# Substitutions in an antibody against ribosomal protein eL8

The target, large ribosomal subunit protein eL8: MSLIDFEVPKDVAEQTYNALEAITSAGNVRKGTNEATKAIERGLAKLVVIAEDVSPIEVVMHMPVLCNEKKVPVISVPSRQELGAAVGLEVSTAAIAVVDEGKGKKQIEDIVKKIKELSK

The starting antibody Fv: VH: EVKLEESGGGLVQPGGSMKLSCVASGFDFSKFYMNWVRQSPEKGLDWVAEIYPEELPGVTHYAESVKGRFTISRDDSKNSVYLQMNNLRPEDTGIYYCTPLEPSFAYWGQGTLVTVSA VL: DVVMTQTPLSLPVSLGDQASISCRSSQSLLISSGGSLLHWFLQKPGQSPKLLIYKASERASGVPERFSGSGSGTDFTLKISRVEAEDLGVYFCSQVLQQPPTFGGGTKLEIK

This is the structural model for those sequences.
């Protein structure tokens, strides 16, 4: 069982972390599995990022399914610790949803394009 | 101020049981992965158990040496994490700490001593 | 499991000396963002471990500038530029990147 339908290259994961850091206080990121799920359901999410190092993976598998239903781009990254740090948290997080790209709009758009390329 | 306060340790015979508690304050406890780590002169620091935040309910992990004997749990309404230890062995002797083990938020309590001896 | 090996086990120093402690991991601790998830703690006598350095080189809040961390991948160093009496104790490295979290055996910094 895999979290998403394609492997995420290490350079794309790094770009994702960097893009999230770029949106900082000027953007709007929903942090945590519950907040990200709400953002997807409400149609607010522009990109969803899920950590691969959550075990068992089934506890977050509802999110890619929901993203596919709502036509929201979804990608995975290796580390919940890195994901938390990238969005300014002192704590690991299993998932985030980008609601407003702020100053990172180009970087988020680049990630979304790569998701389309990787997913076919 | 971040504070973690472990309690419940003491002397117990091999095969006995004991429950440790840790009360947290000064941070949003419900968001944190929480851990028990123990320290002994012979083995140094070794990780014991992890429990996921409440948004990922029921997810726990254990060191192989304690699987089936120890149970970690949490009660977020009390900002508390617990370690139920059953069928204790002399090798379980040590100071038990609760800690988030987060990269930039690695606070530890003062520890509680567990001694397993005949 | 990732094995964390510290050297030396004991490091006697005079106050004001520079001290250097090594930690080696059996597997790479590199992360996608280009850092390494290697952490350093100090346990003073009678106290619990306290964070000094995280992600190999980042000083924790309130940690004096005389502490610095370096290294990447599998080889890491903690340096204390001018040892003070309050720096005495046992230093541990740790990793939390791979399950289970693992710790080095410790380096005791003590006065000659």
């Amino acid at each position: 069982m895999s979290l998403i339908d394609f492997e995420v290259p290490k350079d794309v994961a790094e770009q994702t972390y960097n893009a999230l850091e770029a949106i900082t206080s000027a953007g709007n990121v929903r942090k945590g599995t519950n907040e990200a799920t709400k953002a997807i359901e409400r149609g607010l999410a522009k990109l969803v990022v899920i950590a691969e190092d959550v075990s068992p993976i089934e506890v977050v598998m509802h999110m890619p399914v929901l993203c596919n239903e709502k036509k929201v781009p979804v990608i995975s990254v290796p580390s919940r610790q890195e994901l938390g740090a990238a969005v300014g948290l002192e704590v690991s997080t299993a998932a985030i949803a980008v609601v407003d790209e702020g100053k990172g709009k180009k970087q988020i758009e680049d990630i979304v394009k790569k998701i389309k390329e990787l997913s076919k | 101020e971040v504070k973690l306060e472990e309690s419940g340790g003491g002397l117990v015979q091999p095969g006995g049981s004991m429950k440790l508690s840790c009360v947290a304050s000064g941070f949003d406890f419900s968001k944190f992965y929480m851990n028990w780590v123990r320290q002994s002169p012979e083995k140094g620091l070794d990780w014991v158990a992890e429990i996921y935040p409440e948004e990922l309910p029921g997810v726990t992990h254990y060191a192989e040496s304690v699987k089936g004997r120890f149970t970690i749990s949490r009660d977020d309404s009390k900002n508390s994490v617990y370690l139920q230890m059953n069928n204790l062995r002399p090798e379980d002797t040590g100071i038990y700490y609760c800690t988030p083990l987060e990269p930039s938020f690695a606070y530890w309590g003062q520890g509680t001593l567990v001694t397993v001896s005949a | 499991d990732v094995v964390m090996t510290q050297t030396p086990l004991s490091l006697p120093v005079s106050l004001g000396d520079q001290a250097s402690i090594s930690c080696r991991s059996s597997q790479s601790l590199l992360i996608s963002s280009g850092g390494s998830l290697l952490h350093w703690f100090l346990q003073k006598p009678g106290q619990s471990p306290k964070l000094l350095i995280y992600k190999a080189s980042e000083r924790a809040s309130g940690v004096p500038e005389r502490f610095s961390g370096s290294g990447s991948g599998t080889d890491f160093t903690l340096k204390i530029s001018r040892v003070e009496a309050e720096d005495l104790g046992v230093y541990f490295c740790s990793q939390v990147l791979q399950q289970p979290p693992t710790f080095g055996g410790g380096t005791k910094l003590e006065i000659k």

The site combined a helical patch around Arg80, Gln81 and Glu82, the loop from Glu90 to Ala94, and surfaces near Tyr17, Thr33 and Ser55. Antibody residues are marked HC (heavy chain) or LC (light chain) and numbered sequentially along each chain; unmarked residues belong to the target.

All structures and outcomes came from comparing computed models, and none was measured. Each mutant was built on and judged against the current lead, initially the starting antibody.

## HC F32V

HC Phe32, in CDR-H1, packed against Val91. HC F32V was expected to improve binding greatly, and the mutant became the current lead.

The valine only grazed Val91, while HC Phe105 now packed against it. Removing the ring may have let CDR-H3 settle onto this hydrophobic residue.

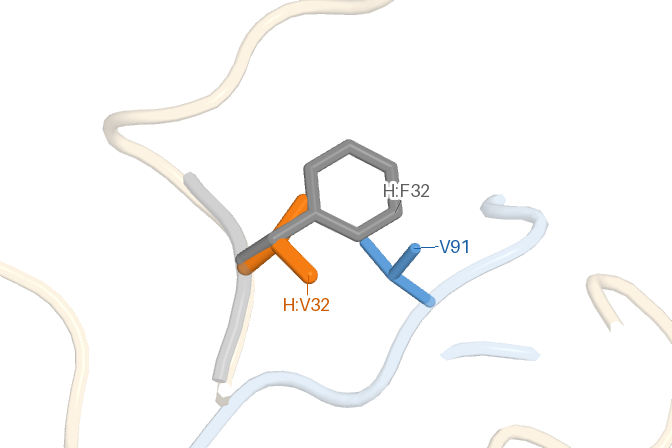
HC F32V beside Val91, with the old side chain gray, the new one orange and target residues blue. Here and below, any dashes link polar atoms that lie close in one sampled model; the text counts only contacts that most of the models share.

## HC E55Q + E102W

HC Glu55, in CDR-H2, lay against Gly32 and Thr33 and hydrogen-bonded to the backbone of Thr33 and Asn34. HC Glu102, in CDR-H3, packed against Val91 and Ser92 and bonded to Ser92's backbone and side chain. Judged against the current lead, the mutant's predicted hold was far looser.

No reliable binding position emerged. Two hydrogen-bonding carboxylates had gone together, so either loss could have been responsible.

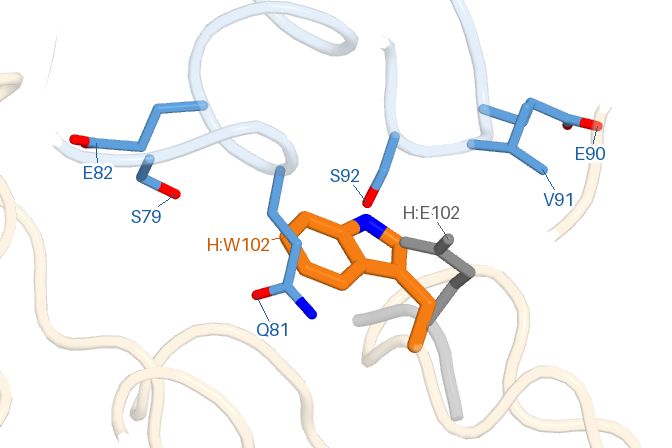
HC E102W laid onto the earlier design's pose, near Gln81, Glu90, Val91 and Ser92.

## HC E55Q with LC S32F + S33K

This mutant replaced HC Glu55 and two CDR-L1 serines. Both serines touched Tyr17 and bonded to Glu82 through their backbones; LC Ser32 also touched Ala13, and LC Ser33 added a side-chain bond to Glu82. Predicted affinity fell sharply relative to the current lead.

The complex could not be modelled with confidence. The larger LC side chains may have crowded the site, but HC E55Q was again a suspect.

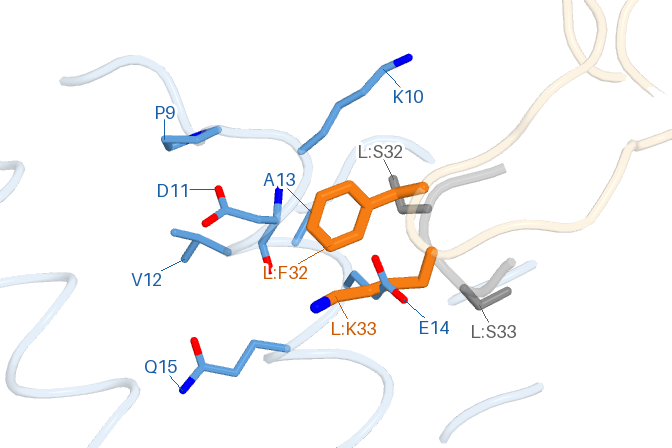
LC S32F + S33K laid onto the earlier design's pose, beside the target stretch from Pro9 to Gln15.

## LC S32D + S33L

Here only the two serines facing Tyr17 and Glu82 changed. Carrying this pair, the antibody was predicted to bind about as well as the current lead, which was retained.

LC Asp32 formed a salt bridge with Lys10 but sat near the like charges of Glu14 and Glu82. LC Leu33 gave up the hydroxyl's bond and packed against Tyr17, Glu21, Glu82 and Ala86. Both backbone bonds survived, and gains and costs plausibly cancelled.

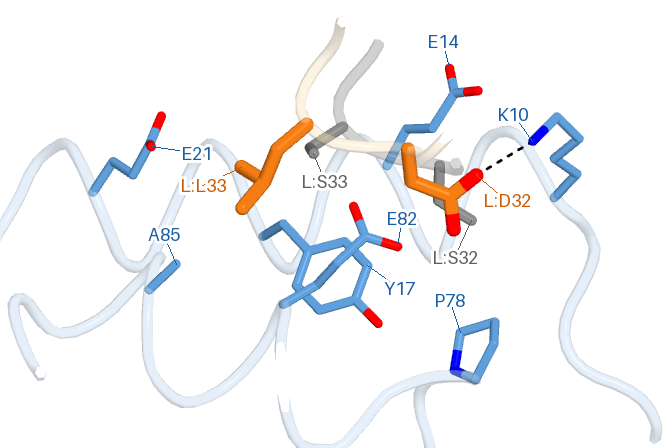
LC S32D + S33L among Lys10, Glu14, Tyr17, Glu21 and Glu82.

## HC V32W + E55D + E102L

HC Val32 grazed Val91, while the two glutamates bonded to the Thr33–Asn34 backbone and to Ser92. Computed affinity after these substitutions turned out much lower.

The model found no dependable pose. Restored bulk at HC 32, a shorter acid at HC 55 and a nonpolar residue at HC 102 could each have contributed.

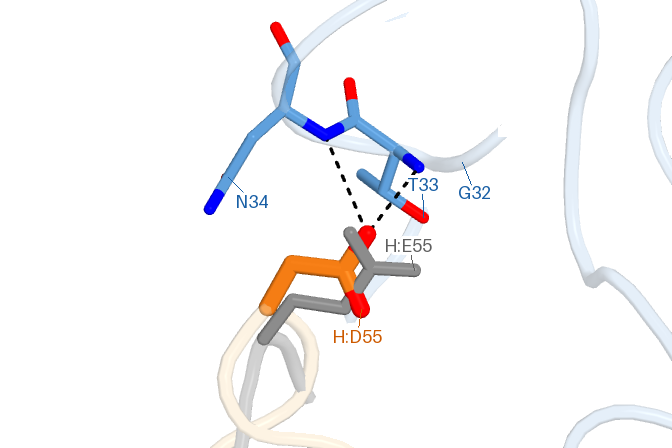
HC E55D beside Gly32, Thr33 and Asn34.

## HC P53G + E102G + P103R

HC Pro53 had no lasting target contact, HC Glu102 held Ser92, and HC Pro103 rested on Gln81. The combination was expected to weaken binding greatly.

HC Gly53 remained out of contact, and HC Gly102 merely brushed Gln81. HC Arg103 reached Ala85 and the Leu89 backbone, while HC Glu55 shifted toward Thr93 and Ala94, losing its Asn34 bond. The new contacts apparently could not offset the lost Ser92 bonds and the flexibility of two added glycines.

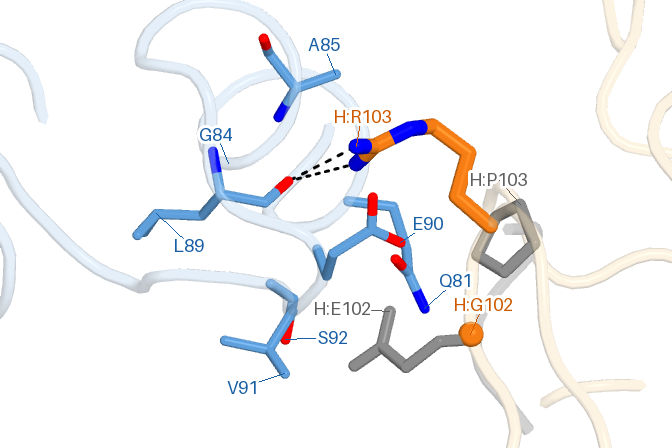
HC E102G + P103R near Gln81, Ala85, Leu89 and Ser92.

## HC E102Y + P103G

These neighbors in CDR-H3 contacted Val91, Ser92 and Gln81. Against the current lead, the mutant's modelled grip was much looser.

Its placement on the target was uncertain. Tyrosine may have been unable to reproduce the carboxylate's bonds, and glycine may have slackened the loop.

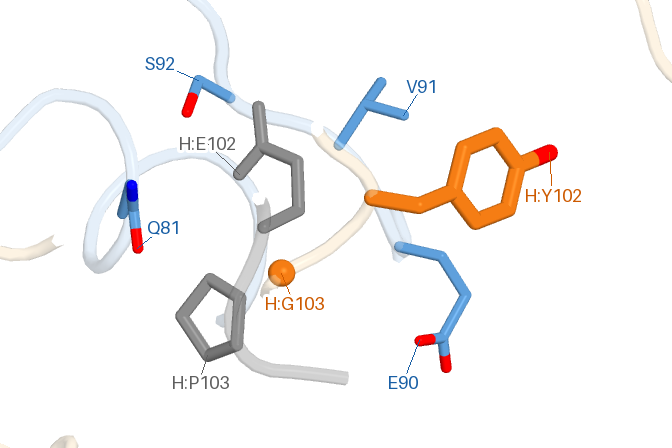
HC E102Y + P103G near Gln81, Glu90, Val91 and Ser92.

## HC E55N

This substitution changed only the glutamate bonded to the Thr33–Asn34 backbone. Predicted affinity dropped far below that of the current lead.

One change sufficed to leave no trustworthy pose. Thr33 and Asn34 began a helix, where exposed backbone NH groups commonly welcome a carboxylate. Together with the glutamine and aspartate mutants, this suggested that both charge and reach mattered, although only asparagine was tested alone.

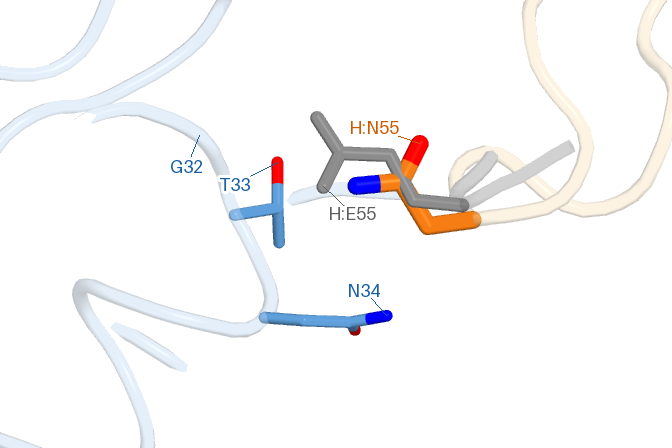
HC E55N beside Gly32, Thr33 and Asn34.

## HC Y33W + P103T

HC Tyr33, in CDR-H1, packed against Arg80 and Ser92, and HC Pro103 against Gln81. With both replaced, the antibody was predicted to be a stronger binder, and it became the current lead.

HC Trp33 kept the tyrosine's contacts and extended to Thr93, while HC Thr103 hydrogen-bonded to Gln81. The broader ring and the new polar bond could both have helped; their shares were not separated.

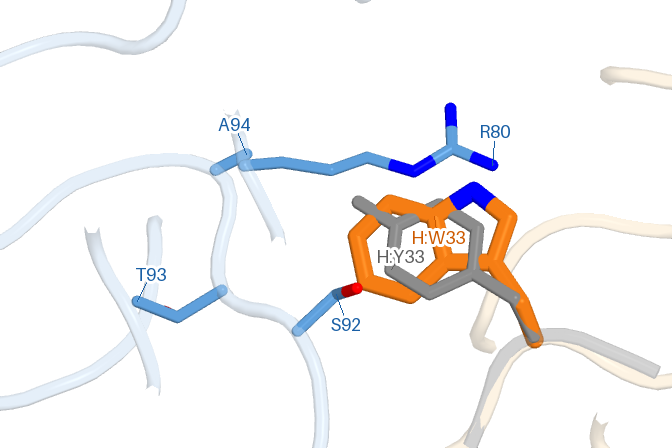
HC Y33W beside Arg80, Ser92, Thr93 and Ala94.

## HC E102W with LC S33K

HC Glu102 still bonded to Ser92, and LC Ser33 to Glu82. Modelled affinity following these substitutions came out lower.

HC Trp102 touched Val91 but made no Ser92 bonds, and HC Phe105 lost its Val91 contact. LC Lys33 exchanged Glu82 for a salt bridge with Glu21. Since LC 33 had tolerated leucine in an earlier pair, the disturbed CDR-H3 seemed the likelier cause.

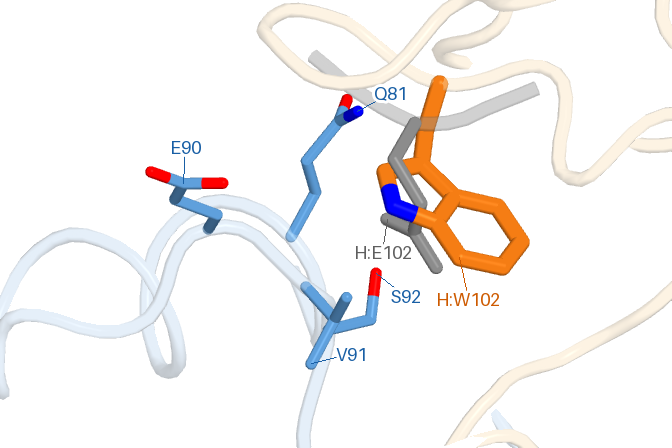
HC E102W near Gln81, Glu90, Val91 and Ser92.

## LC I31P

LC Ile31, in CDR-L1, packed against Glu82. LC I31P was expected to leave binding essentially as it was, and was not kept.

The proline scarcely reached Glu82, and both neighboring serines lost their backbone bonds to it. LC Lys55 gained a salt bridge with Glu82, perhaps compensating.

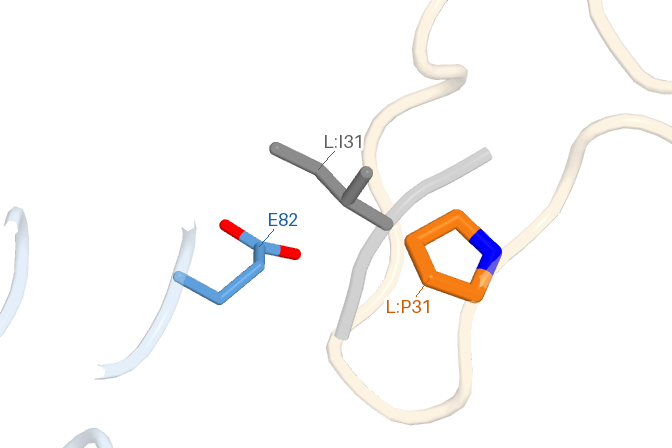
LC I31P beside Glu82.

## HC W33D + E102Q

HC Trp33 covered Arg80, Ser92 and Thr93, while HC Glu102 bonded to Ser92. Compared with the current lead, the predicted hold was looser.

HC Asp33 formed a salt bridge with Arg80, but HC Glu50 lost its own. HC Gln102 kept the bond to Ser92's backbone but not to its side chain. The mutant seemed to have traded one salt bridge for another while sacrificing aromatic packing and a hydrogen bond.

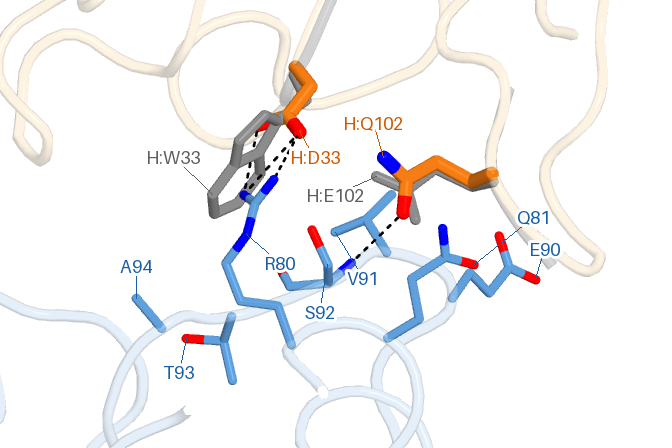
HC W33D + E102Q near Arg80, Val91, Ser92 and Thr93.

## HC K31R + L56F + F105L

HC Lys31 brushed Val91 and Ser92, HC Leu56 packed against Thr33 and Val59, and HC Phe105 against Glu90 and Val91. Predicted affinity roughly matched that of the current lead, which stayed in place.

HC Arg31 bonded to the backbone of the target's Lys31, and HC Phe56 added contact with Ala94. HC Leu105 largely withdrew from Glu90 and Val91, although HC Val32 moved closer to the latter. That withdrawal may have offset the gains.

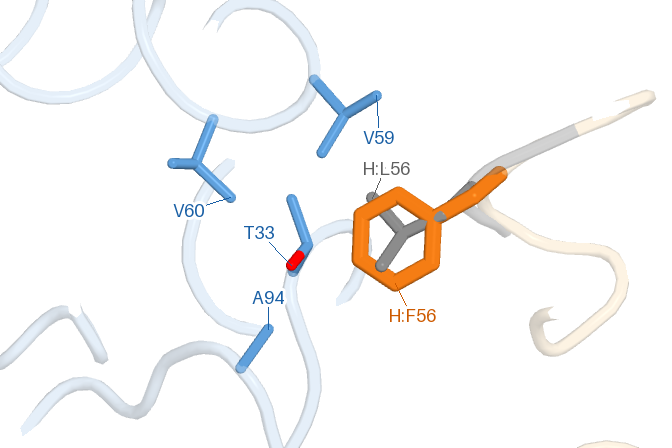
HC L56F beside Thr33, Val59, Val60 and Ala94.

## HC Y52S + L101F + S104R

HC Tyr52, in CDR-H2, packed against Val54 and bonded to Arg80 and the Ser55 backbone. HC Leu101 and HC Ser104 only skimmed Gln81 and Glu90, respectively. Carrying these substitutions, the antibody was predicted to be a far weaker binder.

HC Ser52 made no stable contact, and HC Trp33 lost Ser92 and Thr93. HC Phe101 gained a backbone bond to Gln81, and HC Arg104 packed against Glu90. Losing the tyrosine's bridge across the site was a plausible cause, though it was not isolated.

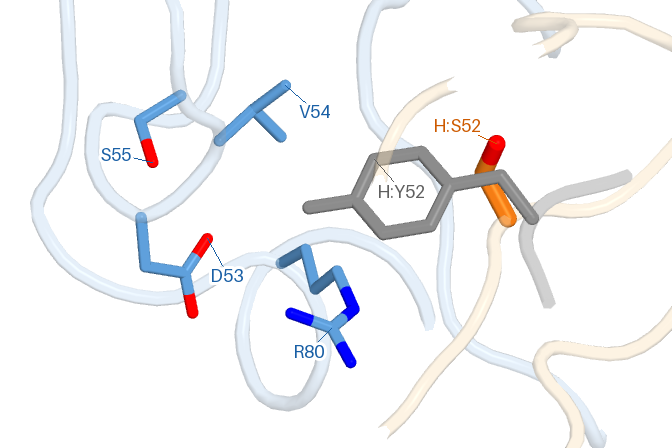
HC Y52S near Asp53, Val54, Ser55 and Arg80.

## HC L56F with LC I31V + L37I

HC Leu56 lay against Thr33 and Val59. In CDR-L1, LC Ile31 touched Glu82 and LC Leu37 grazed Gln81. Computed affinity turned out higher, and the mutant became the current lead.

HC Phe56 again added Ala94, this time with HC Phe105 intact. LC Val31 still packed against Glu82, which LC Ile37 only brushed. Fuller coverage by the ring may explain the gain, but the LC substitutions could also have contributed.

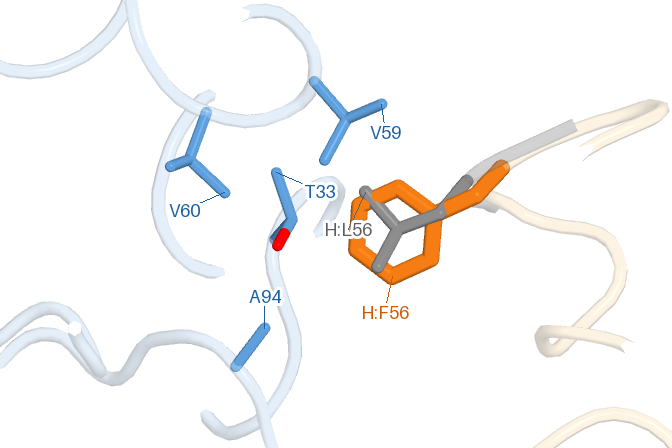
HC L56F among Thr33, Val59, Val60 and Ala94.

## What the predictions favored against eL8

The best design carried HC F32V + Y33W + L56F + P103T and LC I31V + L37I. Its interface was modelled with confidence, and its predicted binding far exceeded that of the start.

Its sequence: VH: EVKLEESGGGLVQPGGSMKLSCVASGFDFSKVWMNWVRQSPEKGLDWVAEIYPEEFPGVTHYAESVKGRFTISRDDSKNSVYLQMNNLRPEDTGIYYCTPLETSFAYWGQGTLVTVSA VL: DVVMTQTPLSLPVSLGDQASISCRSSQSLLVSSGGSILHWFLQKPGQSPKLLIYKASERASGVPERFSGSGSGTDFTLKISRVEAEDLGVYFCSQVLQQPPTFGGGTKLEIK

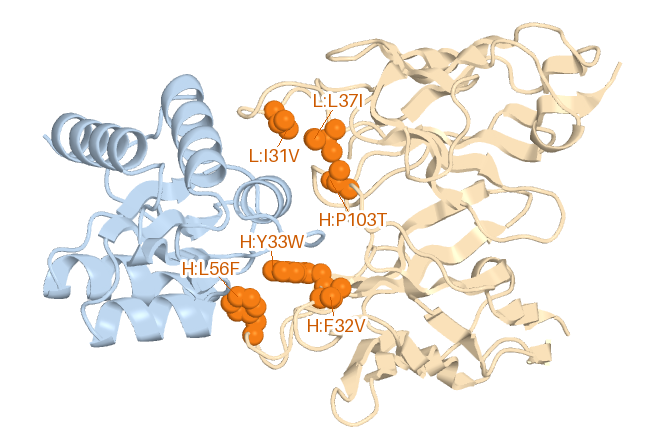
The final complex, with the target pale blue, the antibody pale orange and side chains differing from the start as orange spheres.

The predictions favored glutamate at HC 55 for the Thr33–Asn34 backbone and at HC 102 for Ser92. Every mutant replacing either fared worse, although HC 102 was never changed alone. Around Arg80, the favored arrangement was HC Glu50's salt bridge, HC Tyr52's hydrogen bond and a broad aromatic ring at HC 33.

Near Val91, the models preferred valine to phenylalanine at HC 32, with the ring of HC Phe105 supplying the packing. Phenylalanine at HC 56 and threonine at HC 103, bonded to Gln81, each belonged to a favorable combination. CDR-L1 tolerated more variety around Tyr17 and Glu82.

The predictions argued against shortening or neutralizing the two anchoring glutamates, shrinking the aromatics around Arg80, or giving up established contacts merely to gain a new salt bridge.